User: The target is a peroxiredoxin family protein from the Terrabacteria group.

Target sequence: MTVQNQATQLNTEDLLARIAELETRVEALEQAPAQDIEDRLAMVVFSGDLDKALAAFIIATGAAAMGLEVSMFFTFWGLSVVRKGRSFEGKNAIQKAFGALLPAGGDTLHLSKMDFFGAGAALMRKIMRENDVTSLDELVALAQDLGVRMVACEMSRELLGIRDDELLDGLELGGVATFIGDASRSKITLFI

Starting minibinder sequence: SDERQRIERRFMLEFLLRHEEFQQYVREKKAQGENPVGDPEFARLFQAMMDVYEAKQEWLEQNQ

Modelled complex:
Amino acid sequence: MTVQNQATQLNTEDLLARIAELETRVEALEQAPAQDIEDRLAMVVFSGDLDKALAAFIIATGAAAMGLEVSMFFTFWGLSVVRKGRSFEGKNAIQKAFGALLPAGGDTLHLSKMDFFGAGAALMRKIMRENDVTSLDELVALAQDLGVRMVACEMSRELLGIRDDELLDGLELGGVATFIGDASRSKITLFI
Amino acid sequence: SDERQRIERRFMLEFLLRHEEFQQYVREKKAQGENPVGDPEFARLFQAMMDVYEAKQEWLEQNQ
């Protein structure tokens, strides 16, 4: 754990090199034939944390209510957000199964950096304190009612041994390539 | 800000590209009748994807 903190704070040149690499790859996607940016929000949900799931659905429903087309892509730990009977207490079945797939120390410390987005987490906490909090179940149902397209990653579902009937009704099963197309045309993108 | 949004979008697109590489590997192993988890390449490709996510998290922490 200590080494990761030092690596992230030590070198502006490493951050700039990472940004340059990403800029090159993004330029390749932006040169794709899709020319127009649409009134669309595209969101990747990789985290299975409750706070991040709430933020994701608050933003998705708000955007849909404002008239944007919204697509959400749930993959790996994010699949726990869209399971029937889901739980956020301790390690759930998906976290346990995937921890067994990784070498040593998948959940070595409870202090892992899988906790909060900086500004996003602070904003979400403030919203919960200042507004009536709608349960995640209600937000998911609202998103579906508003026509939010919710895609579950087929590959990660299969890897984790999740059956189709263990996921919420109304989800589309799909791959990452289709979502990249949505994301490249979207005015707003989020990475949860 | 526009710059912050641009950087987060770039992390997301890089994550999706690494996810596609990982997905292609899984598909190839299954087409060969092999277990994808049984090869060290599984862990390497998954870690490459995770590295992008972790870099995004570190960038967000620096910009609180």

All structures and outcomes here are computed predictions rather than measurements, so real binding may differ.

Label the variant with aspartate in place of binder Glu58 as a gain, a loss or neutral for binding.

Model: Neutral, by prediction. Glu58, on the binder's second helix, forms a salt bridge with target Lys113. Aspartate is shorter but keeps both the charge and the bridge, so either acid seems to serve. The starting design remains the current lead.

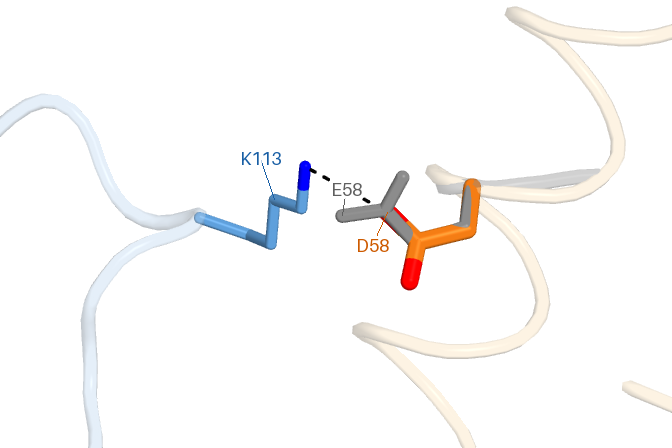
Aspartate in place of Glu58 beside target Lys113, with the old side chain gray, the new one orange and target residues blue. In every panel, a dashed line is a polar contact in that particular model; the text counts only contacts that most of the models share.

User: Should I expect glutamine in place of binder Phe46 to boost binding?

Model: No, expect a decline. This second-helix ring nestles against target Phe76, Trp77, Phe98 and Leu102. Glutamine finds no lasting contact, and the binder shifts position. A polar amide is probably a poor match for such an oily, aromatic patch.

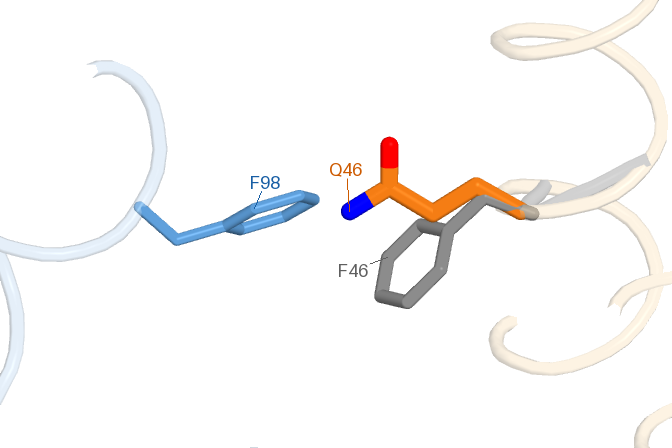
Glutamine in place of binder Phe46, with target Phe98.

User: I'm curious whether glutamine in place of binder Leu13 holds the target more firmly than the current lead does.

Model: No, less firmly in the model. Leu13, on the first helix, rests against Val26 and Leu29 of a target helix, and glutamine gives up that hydrophobic packing. Binder Phe11 also leaves target Phe191. New hydrogen bonds from binder Gln5 to target Thr189 apparently cannot compensate.

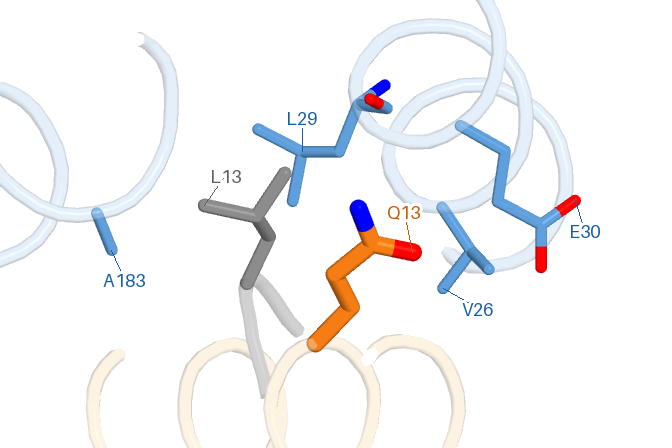
Glutamine in place of Leu13, with target Val26, Leu29, Glu30 and Ala183.

User: Is valine in place of binder Phe15 predicted to strengthen or weaken binding?

Model: It is predicted to weaken it greatly. Phe15 reaches from the first helix to target Val44, Phe46, Thr75 and Phe191. With valine, the binder cannot be placed reliably, so its new contacts are unknown. The small, branched side chain probably cannot fill the ring's space.

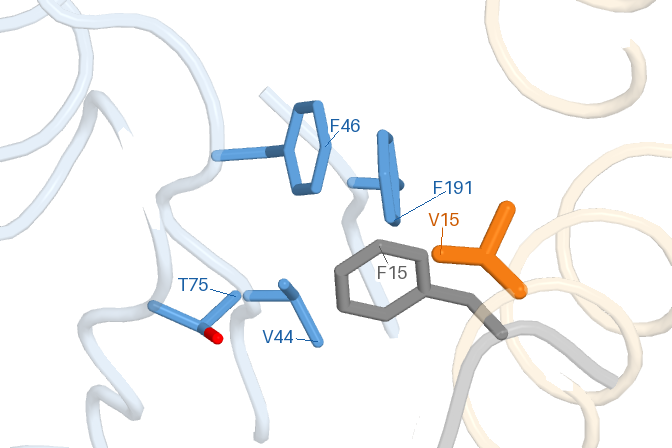
Valine in place of Phe15, with target Val44, Phe46, Thr75 and Phe191.

User: Is isoleucine in place of binder His19 a gain, a loss or neutral?

Model: A predicted loss. Isoleucine still lies against target Thr75 and Val176, but lacks histidine's hydrogen bond to Thr75 and its contact with target Phe76. Extra packing appears elsewhere along the first helix, yet this site seems to prefer a ring with a polar group.

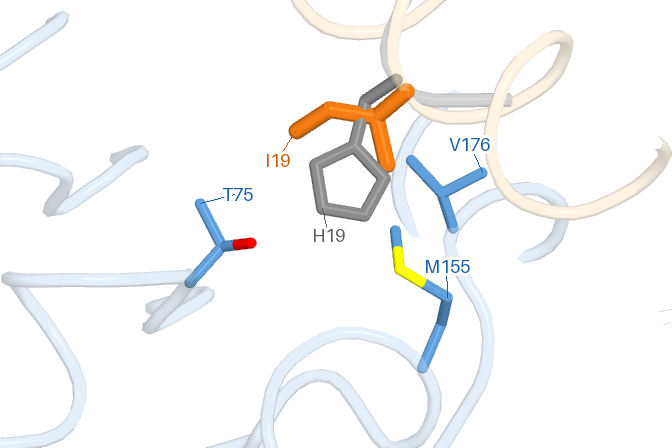
Isoleucine in place of His19, with target Thr75, Met155 and Val176.

User: Should I expect a boost from lysine in place of binder Arg18?

Model: No, expect little change. Arg18 has no consistent target partner in the current lead, and lysine only grazes target Leu22. Keeping the positive charge at a peripheral position plausibly costs little. The mutation is not kept.

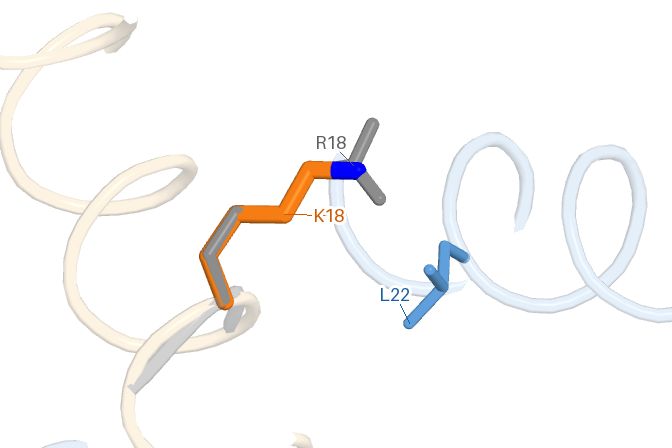
Lysine in place of Arg18, with target Leu22.

User: Does a binder with threonine in place of Val26 and leucine in place of Val52 hold the target more firmly?

Model: No, it is expected to hold less firmly. Binder Val26 sits against target Met155 and Leu159, which the similarly shaped but more polar threonine only brushes. Position 52, on the second helix, makes no regular target contact either way. Looser packing at 26 is a plausible cause, but neither mutation is tested alone.

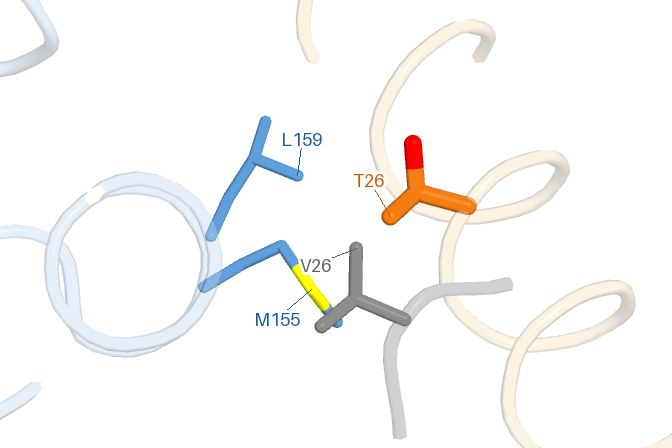
Threonine in place of binder Val26, with target Met155 and Leu159.

User: Are tyrosine in place of binder Phe15 and glutamate in place of Ala55 predicted to strengthen or weaken binding?

Model: Neither; predicted binding stays about the same. Although the binder shifts, tyrosine meets the same target residues as phenylalanine, and position 55 stays off the interface. Set beside the valine result, this suggests that position 15 needs a large ring. The starting design is still the current lead.

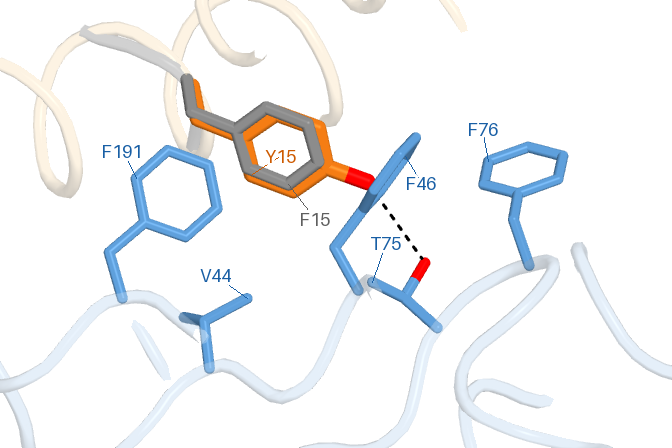
Tyrosine in place of Phe15, with target Val44, Phe46, Thr75, Phe76 and Phe191.

User: Label the variant with aspartate in place of binder Glu8 and tyrosine in place of Phe11: gain, loss or neutral?

Model: A predicted gain. Aspartate keeps the hydrogen bond to the backbone of target Phe191 and adds packing against that residue and neighboring Leu190, while tyrosine preserves the ring contact with Phe191. Binder Glu20 also gains a salt bridge to target Arg25. The shorter acid may fit this target strand more snugly, though the credit cannot be divided. Both mutations enter the current lead.

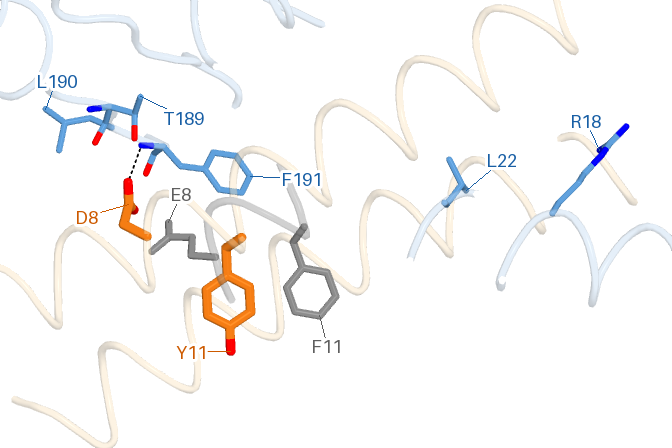
Aspartate in place of Glu8 and tyrosine in place of Phe11, with target Arg18, Leu22, Thr189, Leu190 and Phe191.

User: Should I expect aspartate in place of binder Gln23 to boost binding?

Model: Yes, a boost is predicted. Both side chains lean on target Met155 from the first helix, and some packing elsewhere disappears, including that of binder Phe22 against the same methionine. The contacts do not explain the improvement. Asp23 joins the current lead.

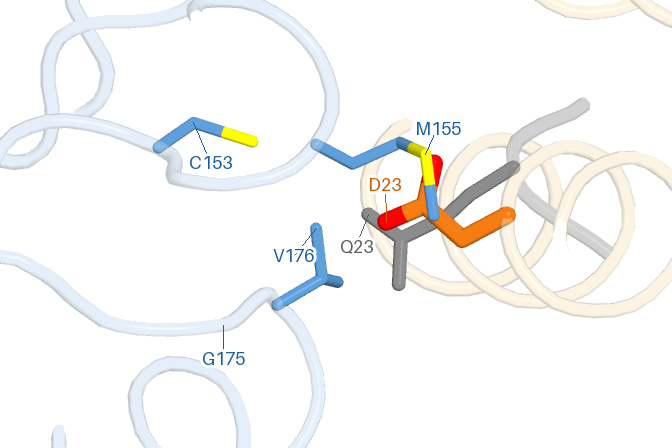
Aspartate in place of Gln23, with target Cys153, Met155, Gly175 and Val176.

User: I wonder whether proline in place of binder Met12, with lysine in place of Arg27, leaves the target more firmly bound.

Model: No, far less firmly, according to the prediction. Met12 lies across target Val44, Thr189 and Phe191; proline trades Val44 for Leu190. Nearby, binder Asp8 and Arg9 lose their hydrogen bonds to the target backbone. Lysine keeps arginine's contact with target Met155. Proline lacks the backbone hydrogen that helices rely on and may distort the first helix, though its effect is not isolated.

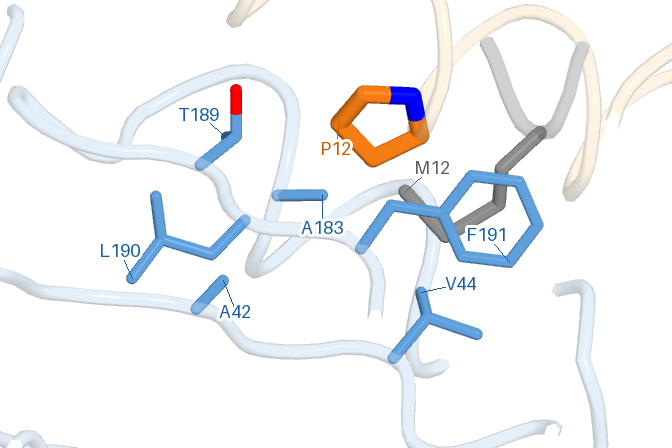
Proline in place of Met12, with target Ala42, Val44, Ala183, Thr189, Leu190 and Phe191.

User: Is the variant with tryptophan in place of binder Asp8 and isoleucine in place of Leu16 predicted to strengthen or weaken binding?

Model: It is predicted to weaken it sharply. Tryptophan retains aspartate's contacts, and isoleucine keeps target Val44, Val176, Phe179 and Ile180 while losing Phe73. Binder Leu17 comes away from target Arg25 and Val26, and binder Glu20 loses its salt bridge. Added bulk at 8 or branching near the backbone at 16 could unsettle the helix, but this pair cannot tell us which.

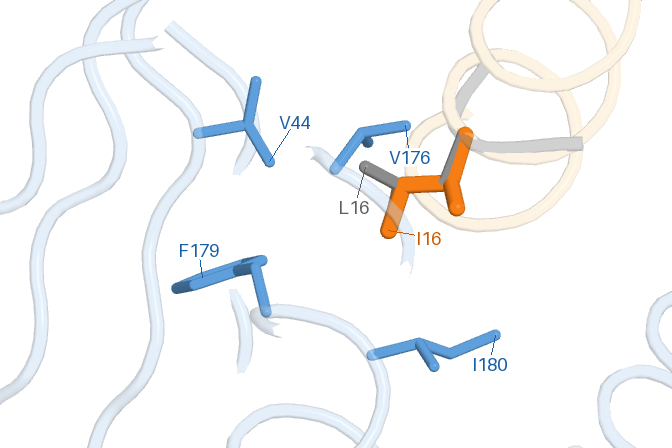
Isoleucine in place of Leu16, with target Val44, Val176, Phe179 and Ile180.

User: How would you label glutamate in place of binder Gln57: gain, loss or neutral?

Model: A gain in predicted binding. Gln57, on the second helix, hardly reaches target Lys52, whereas glutamate forms a salt bridge with it. The side chains are nearly the same size, so the complementary charge is the likely reason. Glu57 is carried into the current lead.

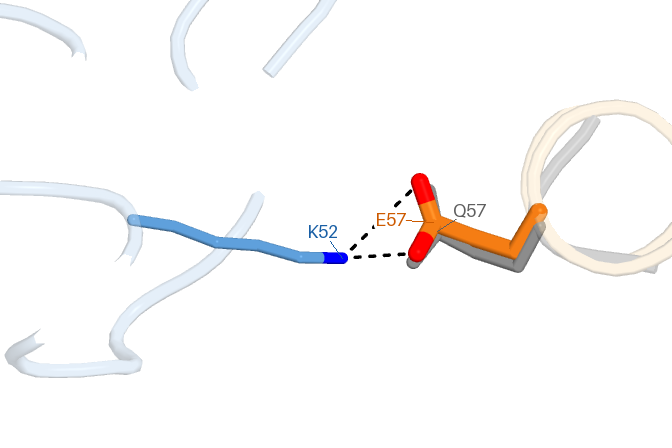
Glutamate in place of Gln57, with target Lys52.

User: Should I expect tyrosine in place of binder Met12 to improve binding?

Model: No, expect a decline. Tyrosine keeps methionine's partners and also reaches target Ala42, Met43, Ala183 and Leu190, but binder Asp8 stops packing against target Phe191. A rigid ring may crowd a site that flexible methionine fits, so touching more of the target need not help.

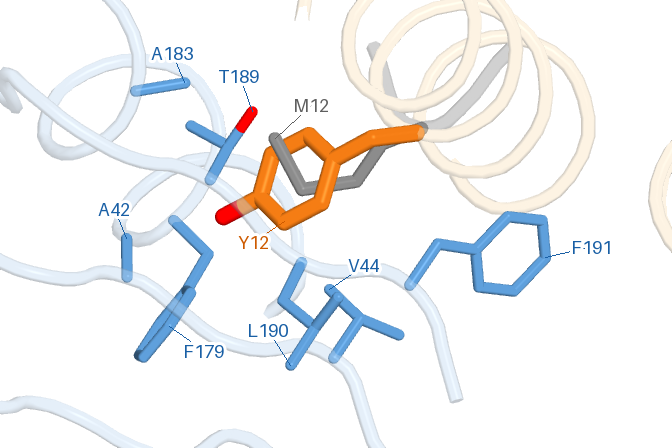
Tyrosine in place of Met12, with target Ala42, Val44, Phe179, Ala183, Thr189, Leu190 and Phe191.

User: Is the target held more firmly with alanine in place of binder Met12 and leucine in place of Glu14?

Model: No, less firmly, as modelled. Alanine retains target Phe191 but falls short of Val44 and Thr189. Leucine settles onto target Leu22 and Val26, which glutamate only skims, while binder Arg10 loses a salt bridge to target Glu27. Either mutation could contribute to the decline.

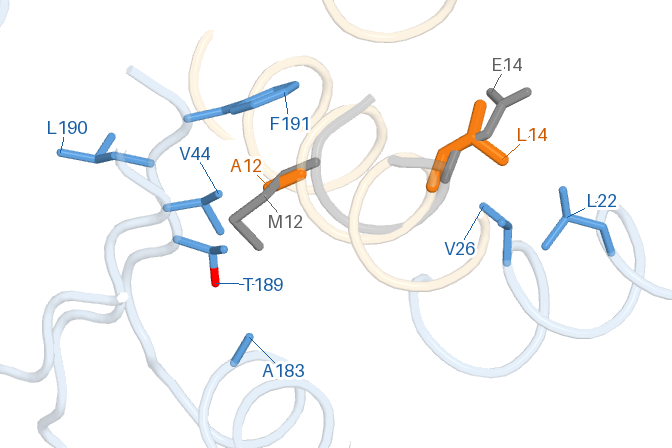
Alanine in place of Met12 and leucine in place of Glu14, with target Leu22, Val26, Val44, Ala183, Thr189, Leu190 and Phe191.

User: Are alanine in place of binder Met12 and glutamine in place of Met50 predicted to strengthen or weaken binding?

Model: Neither; predicted binding is roughly unchanged. Alanine again keeps only target Phe191. On the second helix, Met50 touches target Phe46, Trp77 and Leu111; glutamine stays against Phe46 and hydrogen-bonds to Trp77. That bond may offset a cost of alanine, or alanine may cost little in itself. The current lead stands.

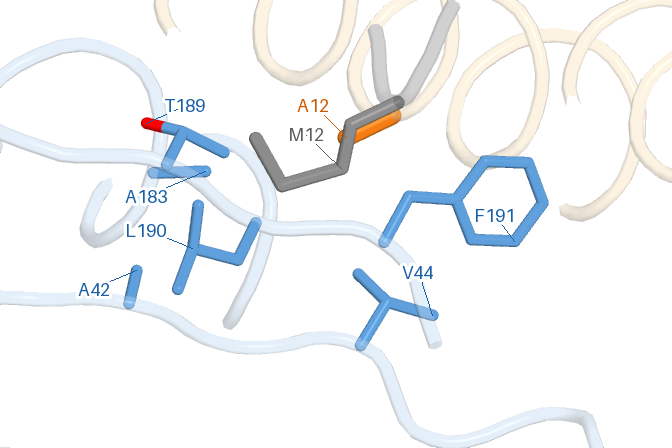
Alanine in place of Met12, with target Ala42, Val44, Ala183, Thr189, Leu190 and Phe191.

User: Which design is best overall, and what does this target want from a binder?

Model: The best carries Asp8, Tyr11, Asp23 and Glu57. Its predicted binding is far better than the starting design's, and its interface is modelled with confidence.

Final sequence: SDERQRIDRRYMLEFLLRHEEFDQYVREKKAQGENPVGDPEFARLFQAMMDVYEAKEEWLEQNQ

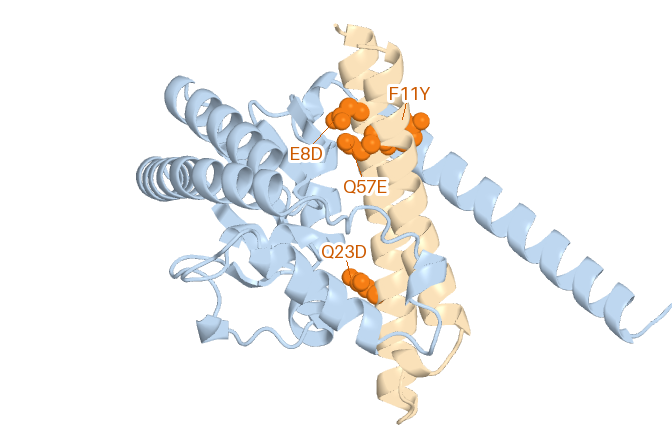
The final complex, with the target pale blue, the binder pale orange and side chains that differ from the start as orange spheres.

The predictions favor a hydrophobic face spanning both binder helices. It needs phenylalanine or tyrosine at 15 against target Val44, Phe46 and Phe191, and phenylalanine at 46 against target Phe76, Trp77 and Phe98. Leucine at 13 covers target Leu29, and histidine at 19 supplies a hydrogen bond to target Thr75. Methionine suits 12, although alanine is tolerated alongside Gln50. Binder Leu16 and Val26 look worth keeping, on the evidence of paired mutations only.

Around that face, the predictions favor glutamate at 57 opposite target Lys52, aspartate at 23, and aspartate at 8 together with tyrosine at 11 beside target Phe191. They argue against polar replacements like glutamine at 13 or 46, a small side chain at 15, a purely hydrophobic one at 19, and a bulky ring or, probably, proline at 12.